# Designing a minibinder against a Thermotoga sigma-70 region 2 domain: swaps at the helical interface

The residue that defines this site is a tyrosine on a target helix, with binder side chains crowding it from several directions. The target is the RNA polymerase sigma-70 region 2 domain-containing protein from unclassified Thermotoga, and the binder is a 73-residue minibinder. Every structure and every effect below is computed by a prediction model; nothing has been measured.

Target sequence: MKSRTERNELFMKYIPLMRSTASRFWKKYKKKIMSYEDLYQTICYLFLYAYELWDPERGKFGPHLKNVLEYKLKAMMKGEKAPRSKEYPFSFLKPKYTLKEEVG

Starting binder: MKTKEEVLEKFKKILSKDLGLGDIIAHDLVKVIRKRYKDSSAEELEIKLNKLLERNKKTYRFLGLSFSSFSKQ

Structure prediction before any mutation:
Amino acid sequence: MKSRTERNELFMKYIPLMRSTASRFWKKYKKKIMSYEDLYQTICYLFLYAYELWDPERGKFGPHLKNVLEYKLKAMMKGEKAPRSKEYPFSFLKPKYTLKEEVG
Amino acid sequence: MKTKEEVLEKFKKILSKDLGLGDIIAHDLVKVIRKRYKDSSAEELEIKLNKLLERNKKTYRFLGLSFSSFSKQ
Repeated sequence: MKSRTERNELFMKYIPLMRSTASRFWKKYKKKIMSYEDLYQTICYLFLYAYELWDPERGKFGPHLKNVLEYKLKAMMKGEKAPRSKEYPFSFLKPKYTLKEEVG
Repeated sequence: MKTKEEVLEKFKKILSKDLGLGDIIAHDLVKVIRKRYKDSSAEELEIKLNKLLERNKKTYRFLGLSFSSFSKQ
């Protein structure tokens, strides 16, 4: 059953996976990323997203979280645009990998 | 003049309450940041964290997440 307590326990359990994922993507995509803390904060948001979508009756959380992190981060690094959005979808990326905006 | 711990504590509260990450997740993110900025001044850290918070607003919208609405589809 989903609860805030269960979510916190799963987060603590999977910190090593999230730290490992951050390290791998930082090493591979460092030139595109604003900072390591931007990347890790995005991974924390993806954890919440994964937990929200997780159906315990369909599988274990670990593999589900791993898949969500891999697919979402890869899409973000490829510069895929959010459908029908004028906003910069990848705030953790350096400006030259997103549409340029005028600065006042 | 703020200390680094005062800067980090303010940031943690924003993450946990205003952005809805909760105390456990905010604590871990602050732990990562404290380590990366162990040699930085409190002023440098505050500037970096303020910029990080501004960028986070865009990530929020991209993911379609609302941390106050676990029950949203």

That tyrosine is the target's Tyr45. In the starting design, binder residues Leu21, Asn56, Thr59, Tyr60, Leu63 and Phe67 all pack against it. Next to it, binder Ile25 fills a greasy pocket formed by target Phe11, Cys44, Phe47 and Leu48. Binder Asp28 pairs with target Arg19, while binder Arg36 and Arg55 face the target's acidic Glu37 and Asp38. Binder Phe62 covers the edge near target Met76 and Ala82.

Each variant below is built on the incumbent, the best design so far.

## L21Y, I25V, L52K

This variant combines L21Y in a loop, I25V on helix 2 and L52K on helix 3. Predicted binding is greatly reduced, so the incumbent stays. Before the swaps, Leu21 touches target Tyr45, Ile25 fills the pocket and Leu52 lies against target Glu37, Asp38 and Gln41. Afterwards the model can't place the binder reliably, so the new contacts can't be read, nor can the loss be pinned on one swap.

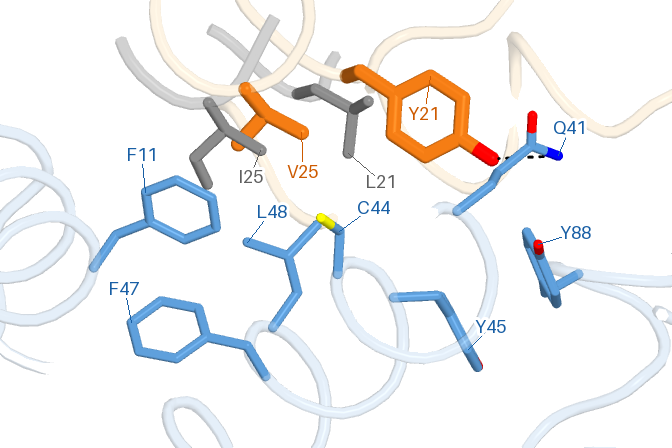
L21Y and I25V near target Phe11, Cys44, Tyr45 and Leu48, with old side chains gray, new ones orange and target residues blue. Dashes in these pictures mark polar contacts in a single prediction; the text goes by what most predictions agree on, which may be fewer bonds.

## I25N, L52I, R61P

I25N puts a polar side chain at the pocket, L52I reshapes an aliphatic one, and R61P replaces an arginine that pairs with target Glu87. The variant strongly underperforms the incumbent in silico and is dropped. No dependable pose survives. A likely contributor is the polar Asn facing Phe11, Phe47 and Leu48, though proline also tends to disrupt helices, and the swaps came together.

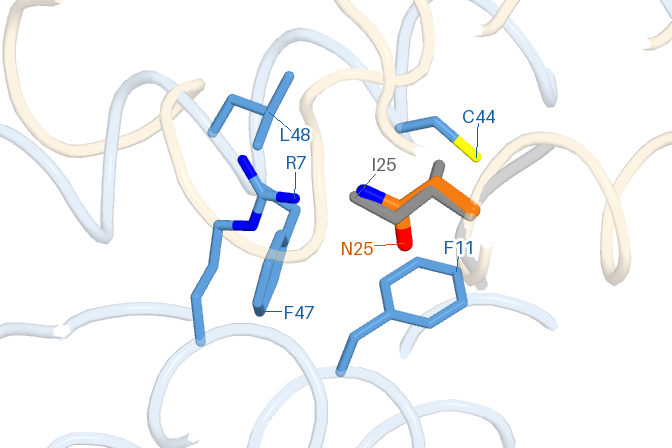
I25N laid onto the earlier design's pose, near target Arg7, Phe11, Cys44, Phe47 and Leu48.

## I25L, F67W

Both swaps keep hydrophobic character: I25L in the pocket, and F67W on helix 4, where Phe67 packs on target Tyr45 and Leu48. Predicted binding is again much reduced, and the incumbent holds. The binder's placement becomes uncertain. Perhaps the pocket is sensitive to shape as well as greasiness, but the larger Trp could equally be responsible.

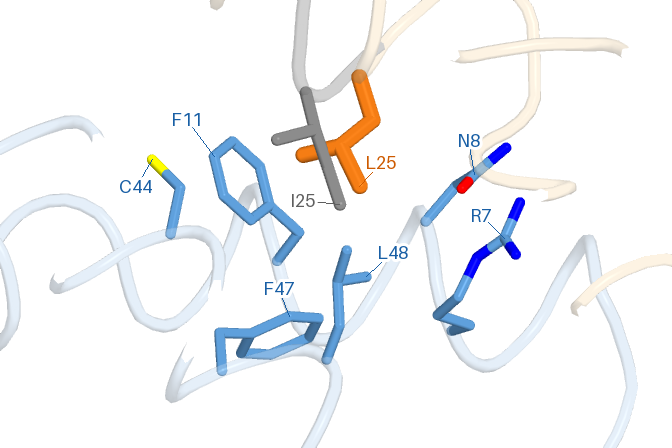
I25L near target Phe11, Cys44, Phe47 and Leu48.

## I24N, I25Y, T59Q

Here I24N and I25Y alter neighbors on helix 2, and T59Q lengthens a helix 3 side chain that hydrogen-bonds target Ser91. The variant is expected to hurt binding badly, so it isn't carried forward. Ile24 normally packs on target Asn8 and Met12. With no trustworthy pose, the best inference is that Tyr is too bulky for the space Ile25 occupies; the other two swaps may contribute.

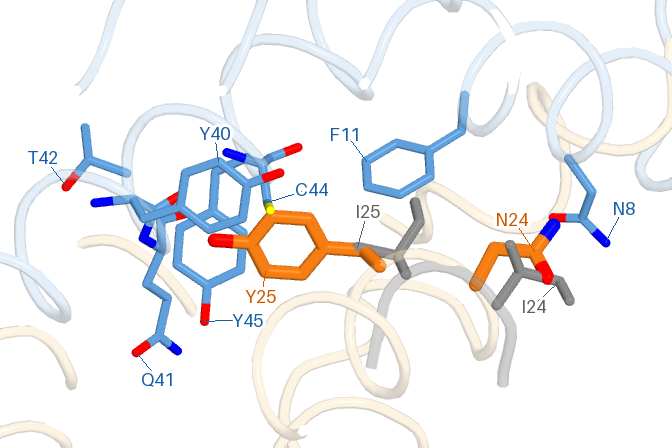
I24N and I25Y laid onto the earlier design's pose, near target Asn8, Phe11, Tyr40, Cys44 and Tyr45.

## K58L, L65A

K58L trades charge for grease on helix 3, and L65A trims a loop residue that packs on target Tyr49. Together they are predicted to impair binding severely, and the incumbent remains. This time the pose is readable but shifted. Leu58 gains target Phe90, while Ala65 holds no lasting contact. Elsewhere, Ile25 loses target Cys44 and Leu48. The smaller Ala plausibly gives up useful packing, but the pair can't be separated.

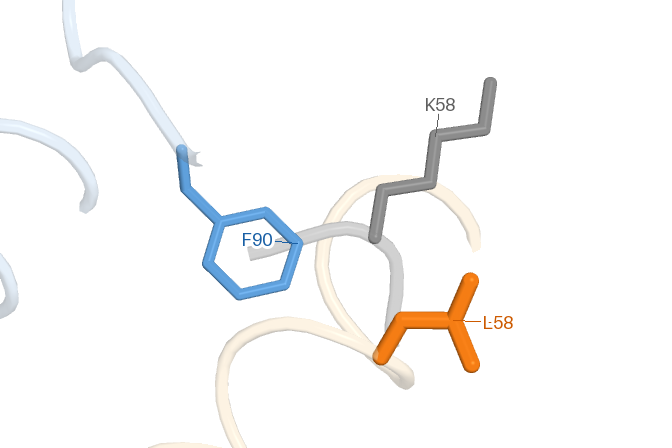
K58L, with the old binder laid onto the new pose, near target Phe90.

## I25F, L63Q, F70V

I25F enlarges the pocket residue, L63Q makes a helix 3 contact polar, and F70V shrinks a helix 4 side chain at the margin near target Arg4. Predicted binding falls sharply; the incumbent is kept. Leu63 had packed on target Tyr45 and Leu46, a setting where Gln's polarity is a poor match. Phe's extra size at position 25 is another candidate, and the model offers no firm pose to decide between them.

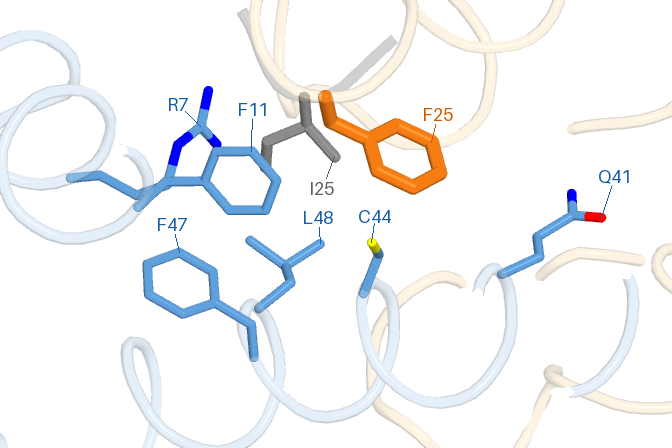
I25F near target Phe11, Gln41, Cys44, Phe47 and Leu48.

## L15K, K58V

L15K sits on helix 1, away from steady target contact, and K58V removes a charge that only grazes target Ser91. The variant underperforms in silico, by a clear but smaller margin, and the incumbent stays. Neither new side chain holds a target contact. The binder shifts: Leu21 picks up target Arg7, Asn8 and Phe11, while Ile24 loses Met12, Asp28 loses Phe11 and Leu52 loses Asp38. The contacts don't show which swap causes the shift.

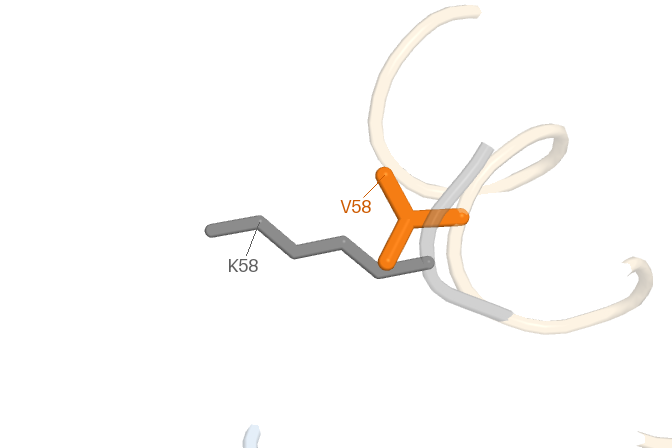
K58V, with the old binder laid onto the new pose and no target residue close enough to be drawn.

## I25V, F62M, F70R

I25V trims the pocket residue, F62M swaps an aromatic for a flexible chain, and F70R adds charge at the margin. Predicted binding is essentially unchanged, so the incumbent isn't replaced. Val25 keeps target Phe11 and Cys44 but loses Phe47 and Leu48, as expected for a smaller side chain. Met62 gives up target Met76 and Ala82, keeps Phe90 and gains Pro89. Arg70 remains only marginally near target Arg4.

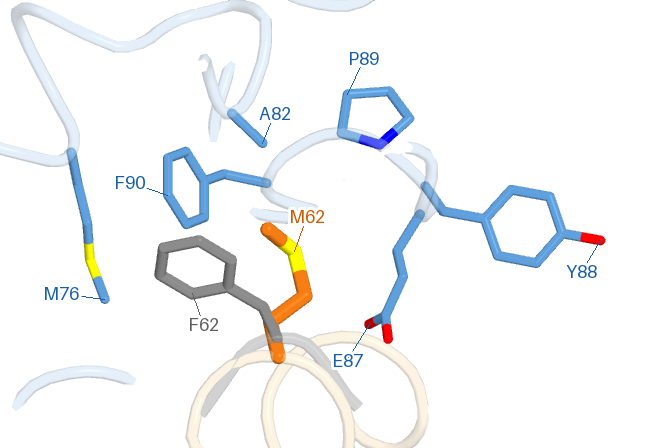
F62M near target Met76, Ala82, Tyr88, Pro89 and Phe90.

## Y60I, F70L

Y60I replaces an aromatic on helix 3 with a branched aliphatic, and F70L does away with the one on helix 4. Predicted binding is improved, and this variant becomes the incumbent. Ile60 still packs on target Tyr45, so the contact survives the loss of the ring. Leu70 moves from the fringe of target Arg4 to that of Arg7. Leu19 also gains a backbone hydrogen bond to Tyr45, Leu29 reaches Tyr40 and Thr59 reaches Thr42. Which swap matters more is unresolved.

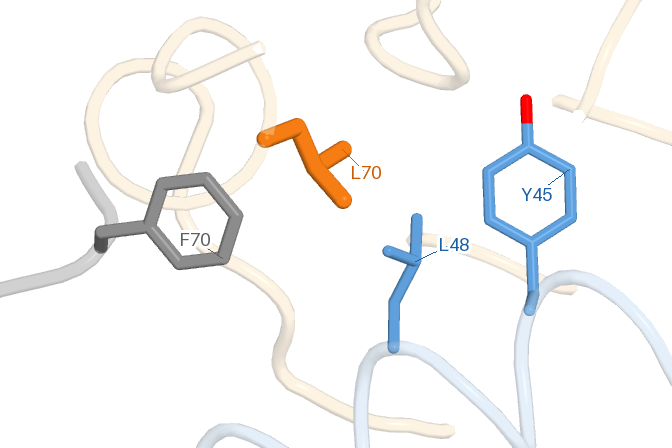
F70L, with the old binder laid onto the new pose, near target Tyr45 and Leu48.

## D28F, K58G

D28F replaces the acid on helix 2, and K58G removes the side chain that packs on target Ser91. The variant is predicted to impair binding by a large margin, leaving the incumbent in place. Asp28 has a salt bridge to target Arg19 and a hydrogen bond to Tyr40. Phe can make neither, which probably matters, though glycine can also loosen a helix. The resulting pose is too uncertain to read.

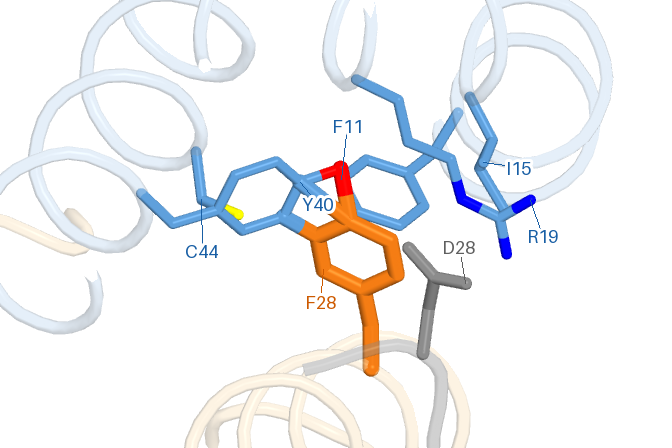
D28F near target Phe11, Ile15, Arg19, Tyr40 and Cys44.

## D28Y, K31Q, Q73W

D28Y puts another aromatic in place of the acid, K31Q neutralizes a lysine at the edge of target Arg19, and Q73W enlarges a loop residue near the binder's C-terminus. Predicted binding drops heavily, and the incumbent stands. All three new side chains lack steady target contact in a shifted pose. Val32 also loses Arg19, and Asn56 loses Gln41. As with D28F, the missing negative charge opposite Arg19 is a reasonable suspect, not a proven one.

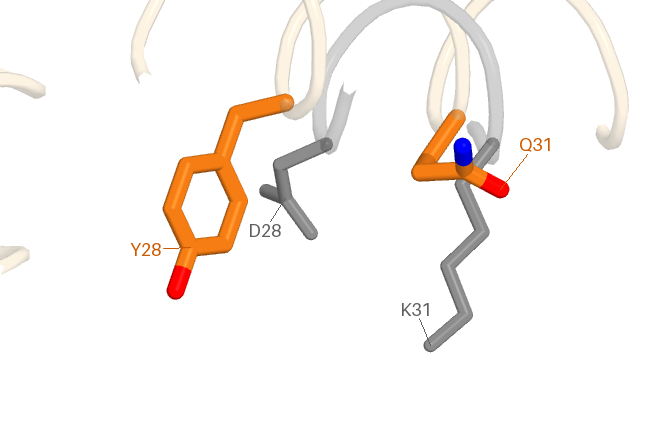
D28Y and K31Q, with the old binder laid onto the new pose and no target residue close enough to be drawn.

## I24V, I60L, F62Y

I24V trims a helix 2 residue, I60L rearranges the aliphatic facing target Tyr45, and F62Y adds a hydroxyl at the helix 3 edge. The variant outperforms the incumbent in silico and takes its place. Val24 keeps target Asn8 and Met12, and Leu60 keeps Tyr45. The visible change is at position 62: Tyr62 packs on Met76, Ala82, Glu87, Tyr88 and Pro89, and its side chain hydrogen-bonds the backbone of Glu80. Its own backbone also bonds Ser85. Tyr's mix of ring and polar group suits this edge, though the gain belongs to the set.

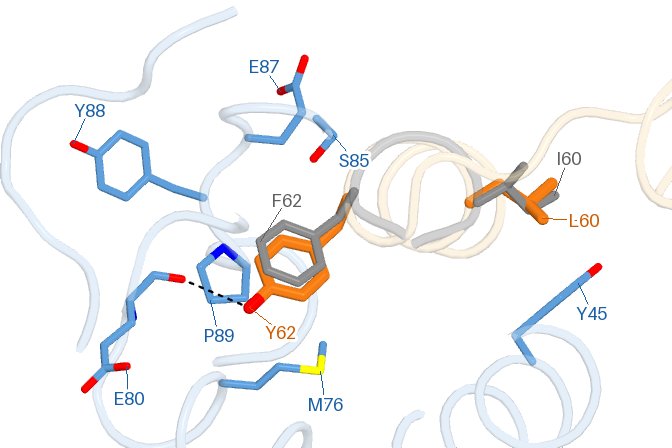
F62Y and I60L near target Tyr45, Met76, Glu80, Ser85, Tyr88 and Pro89.

## I25R, V32N

I25R places a charge at the pocket, and V32N makes polar a residue packed on target Arg19, Tyr36 and Tyr40. Predicted binding is greatly reduced; the incumbent carries on. No reliable pose emerges. Burying a charged Arg among Phe11, Phe47 and Leu48 is the likelier problem, although V32N may add to it.

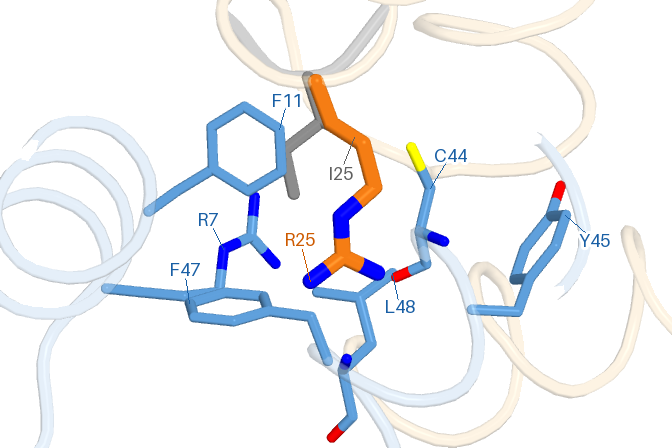
I25R laid onto the earlier design's pose, near target Arg7, Phe11, Cys44, Phe47 and Leu48.

## L21I, I25V, K31R

L21I and I25V are conservative aliphatic swaps, and K31R exchanges one positive charge for another. The variant is nonetheless expected to hurt binding, to a moderate degree, so the incumbent is retained. Ile21 keeps target Tyr45 and gains Leu48 and a backbone hydrogen bond to Arg7. Against that, Val25 loses Phe47 and Leu48, Val32 loses Arg19 and Leu52 loses Gln41. Arg31 now sits close to target Arg19, where like charges should repel.

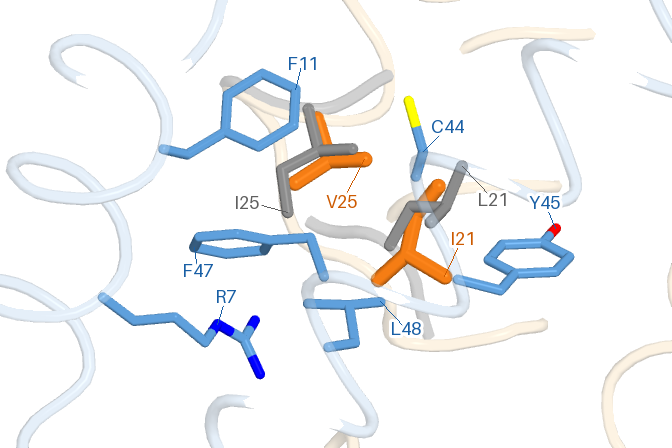
L21I and I25V near target Arg7, Phe11, Tyr45, Phe47 and Leu48.

## L29I, R61Y

L29I changes the branching of a helix 2 side chain packed on target Tyr40 and Gln41, and R61Y removes a positive charge beside target Glu87. Predicted binding falls steeply, with no change of incumbent. Losing Arg61's charge near an acid may cost something, but the pose is unreliable and the contacts don't explain so large a drop.

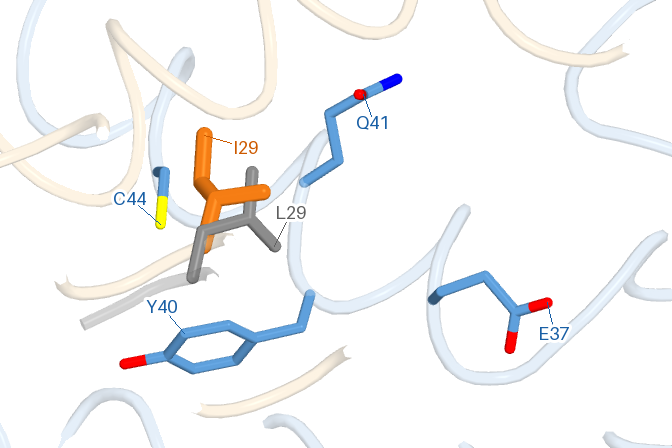
L29I laid onto the earlier design's pose, near target Glu37, Tyr40, Gln41 and Cys44.

## Y37K, L52Y

Y37K and L52Y both act on the acidic side of the site. The variant is far behind the incumbent in predicted binding and is set aside. Locally, nothing looks wrong: Lys37 forms a salt bridge with target Glu37 in place of Tyr's hydrogen bond, and Tyr52 still packs on Glu37, Asp38 and Gln41. The losses lie elsewhere, as Lys58 leaves Ser91, Arg61 leaves Glu87 and Tyr62 drops its bond to the Glu80 backbone. Why these swaps cause that isn't clear from the contacts.

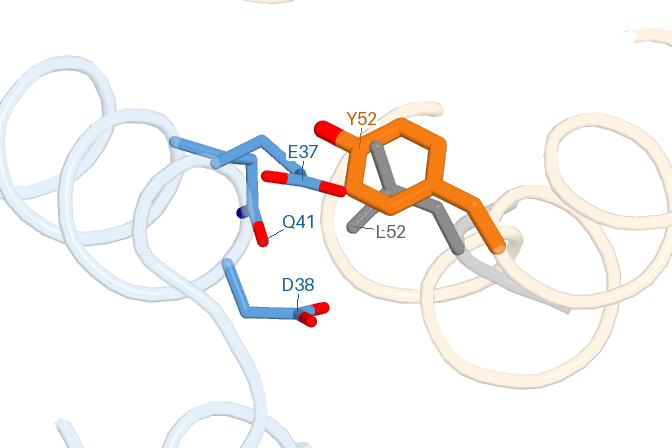
L52Y near target Glu37, Asp38 and Gln41.

## V32L, Q73W

V32L lengthens an aliphatic on helix 2, and Q73W puts a large aromatic in the C-terminal loop. Predicted binding is reduced, moderately, and the incumbent stays. Leu32 keeps target Tyr36 and Tyr40 but loses Arg19. Trp73 keeps its backbone hydrogen bond to Arg4 and packs on Ser3 and Tyr51, yet loses the Gln side chain's hydrogen bonds to Arg7 and the Leu48 backbone. That lost polar pairing is a plausible cost.

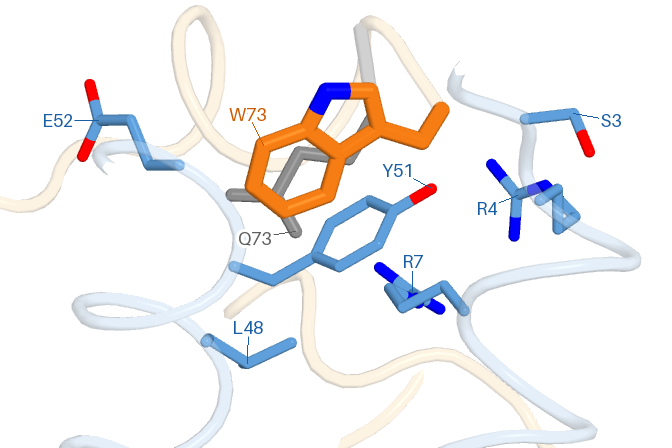
Q73W near target Ser3, Arg4, Arg7, Leu48 and Tyr51.

## L29Y, R55V, Y62G

L29Y adds bulk on helix 2, R55V removes the partner of target Asp38, and Y62G strips the side chain from the helix 3 edge. Together they are predicted to impair binding severely, so the incumbent is untouched. The pose is no longer dependable. Gly62 can't supply Tyr's packing or side-chain hydrogen bond, and Val55 can't form a salt bridge; either loss could contribute.

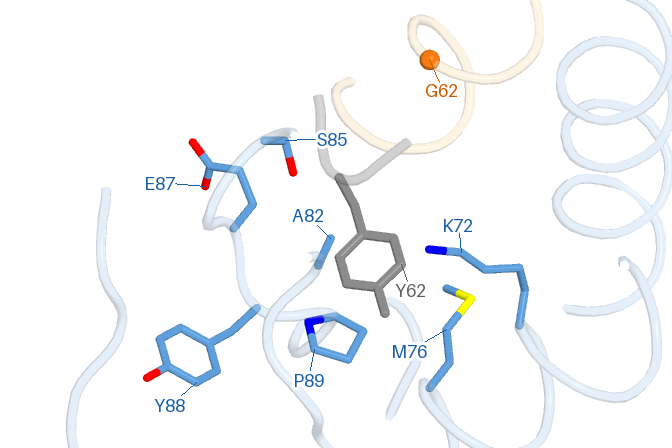
Y62G laid onto the earlier design's pose, near target Met76, Ala82, Ser85, Tyr88 and Pro89.

## The best design overall

The best design is the variant that introduced I24V, I60L and F62Y on top of F70L. Relative to the start it carries I24V, Y60L, F62Y and F70L, and its predicted binding is far better, with a confidently modelled interface.

Final binder: MKTKEEVLEKFKKILSKDLGLGDVIAHDLVKVIRKRYKDSSAEELEIKLNKLLERNKKTLRYLGLSFSSLSKQ

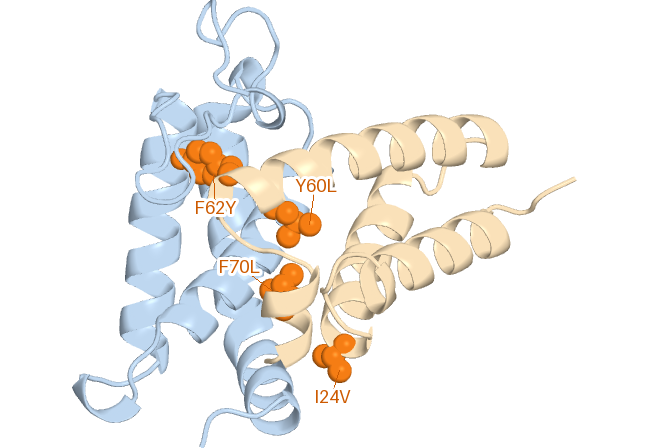
The whole final complex, with the target in pale blue, the binder in pale orange and the side chains that differ from the start as orange spheres.

## What this target wants from a binder

The predictions favor a compact aliphatic at binder position 25, against target Phe11, Cys44, Phe47 and Leu48. Ile is never bettered there. Val is the only replacement that keeps a readable pose, and not in every combination; sets with Asn, Arg, Leu, Phe or Tyr all fare far worse.

Around target Tyr45, they favor aliphatic packing: Leu at positions 21, 60 and 63. At position 60, Ile and then Leu each arrive in an improved set.

Position 28 should stay acidic, facing target Arg19 and Tyr40. Both aromatic replacements come with large predicted losses, though never alone. Extra positive charge near Arg19 also looks unwise.

On the acidic side, Arg55 suits target Asp38, while Leu52 is best left alone: Lys, Ile and Tyr all appear in sets that do far worse. At the far edge, position 62 favors Tyr, which combines ring packing with a hydrogen bond to the Glu80 backbone. Gln73 is worth keeping for its polar contacts with Arg7 and Leu48, since both sets containing Trp there lose ground.

Most swaps were tested in company, so these are preferences to test one at a time, not settled rules.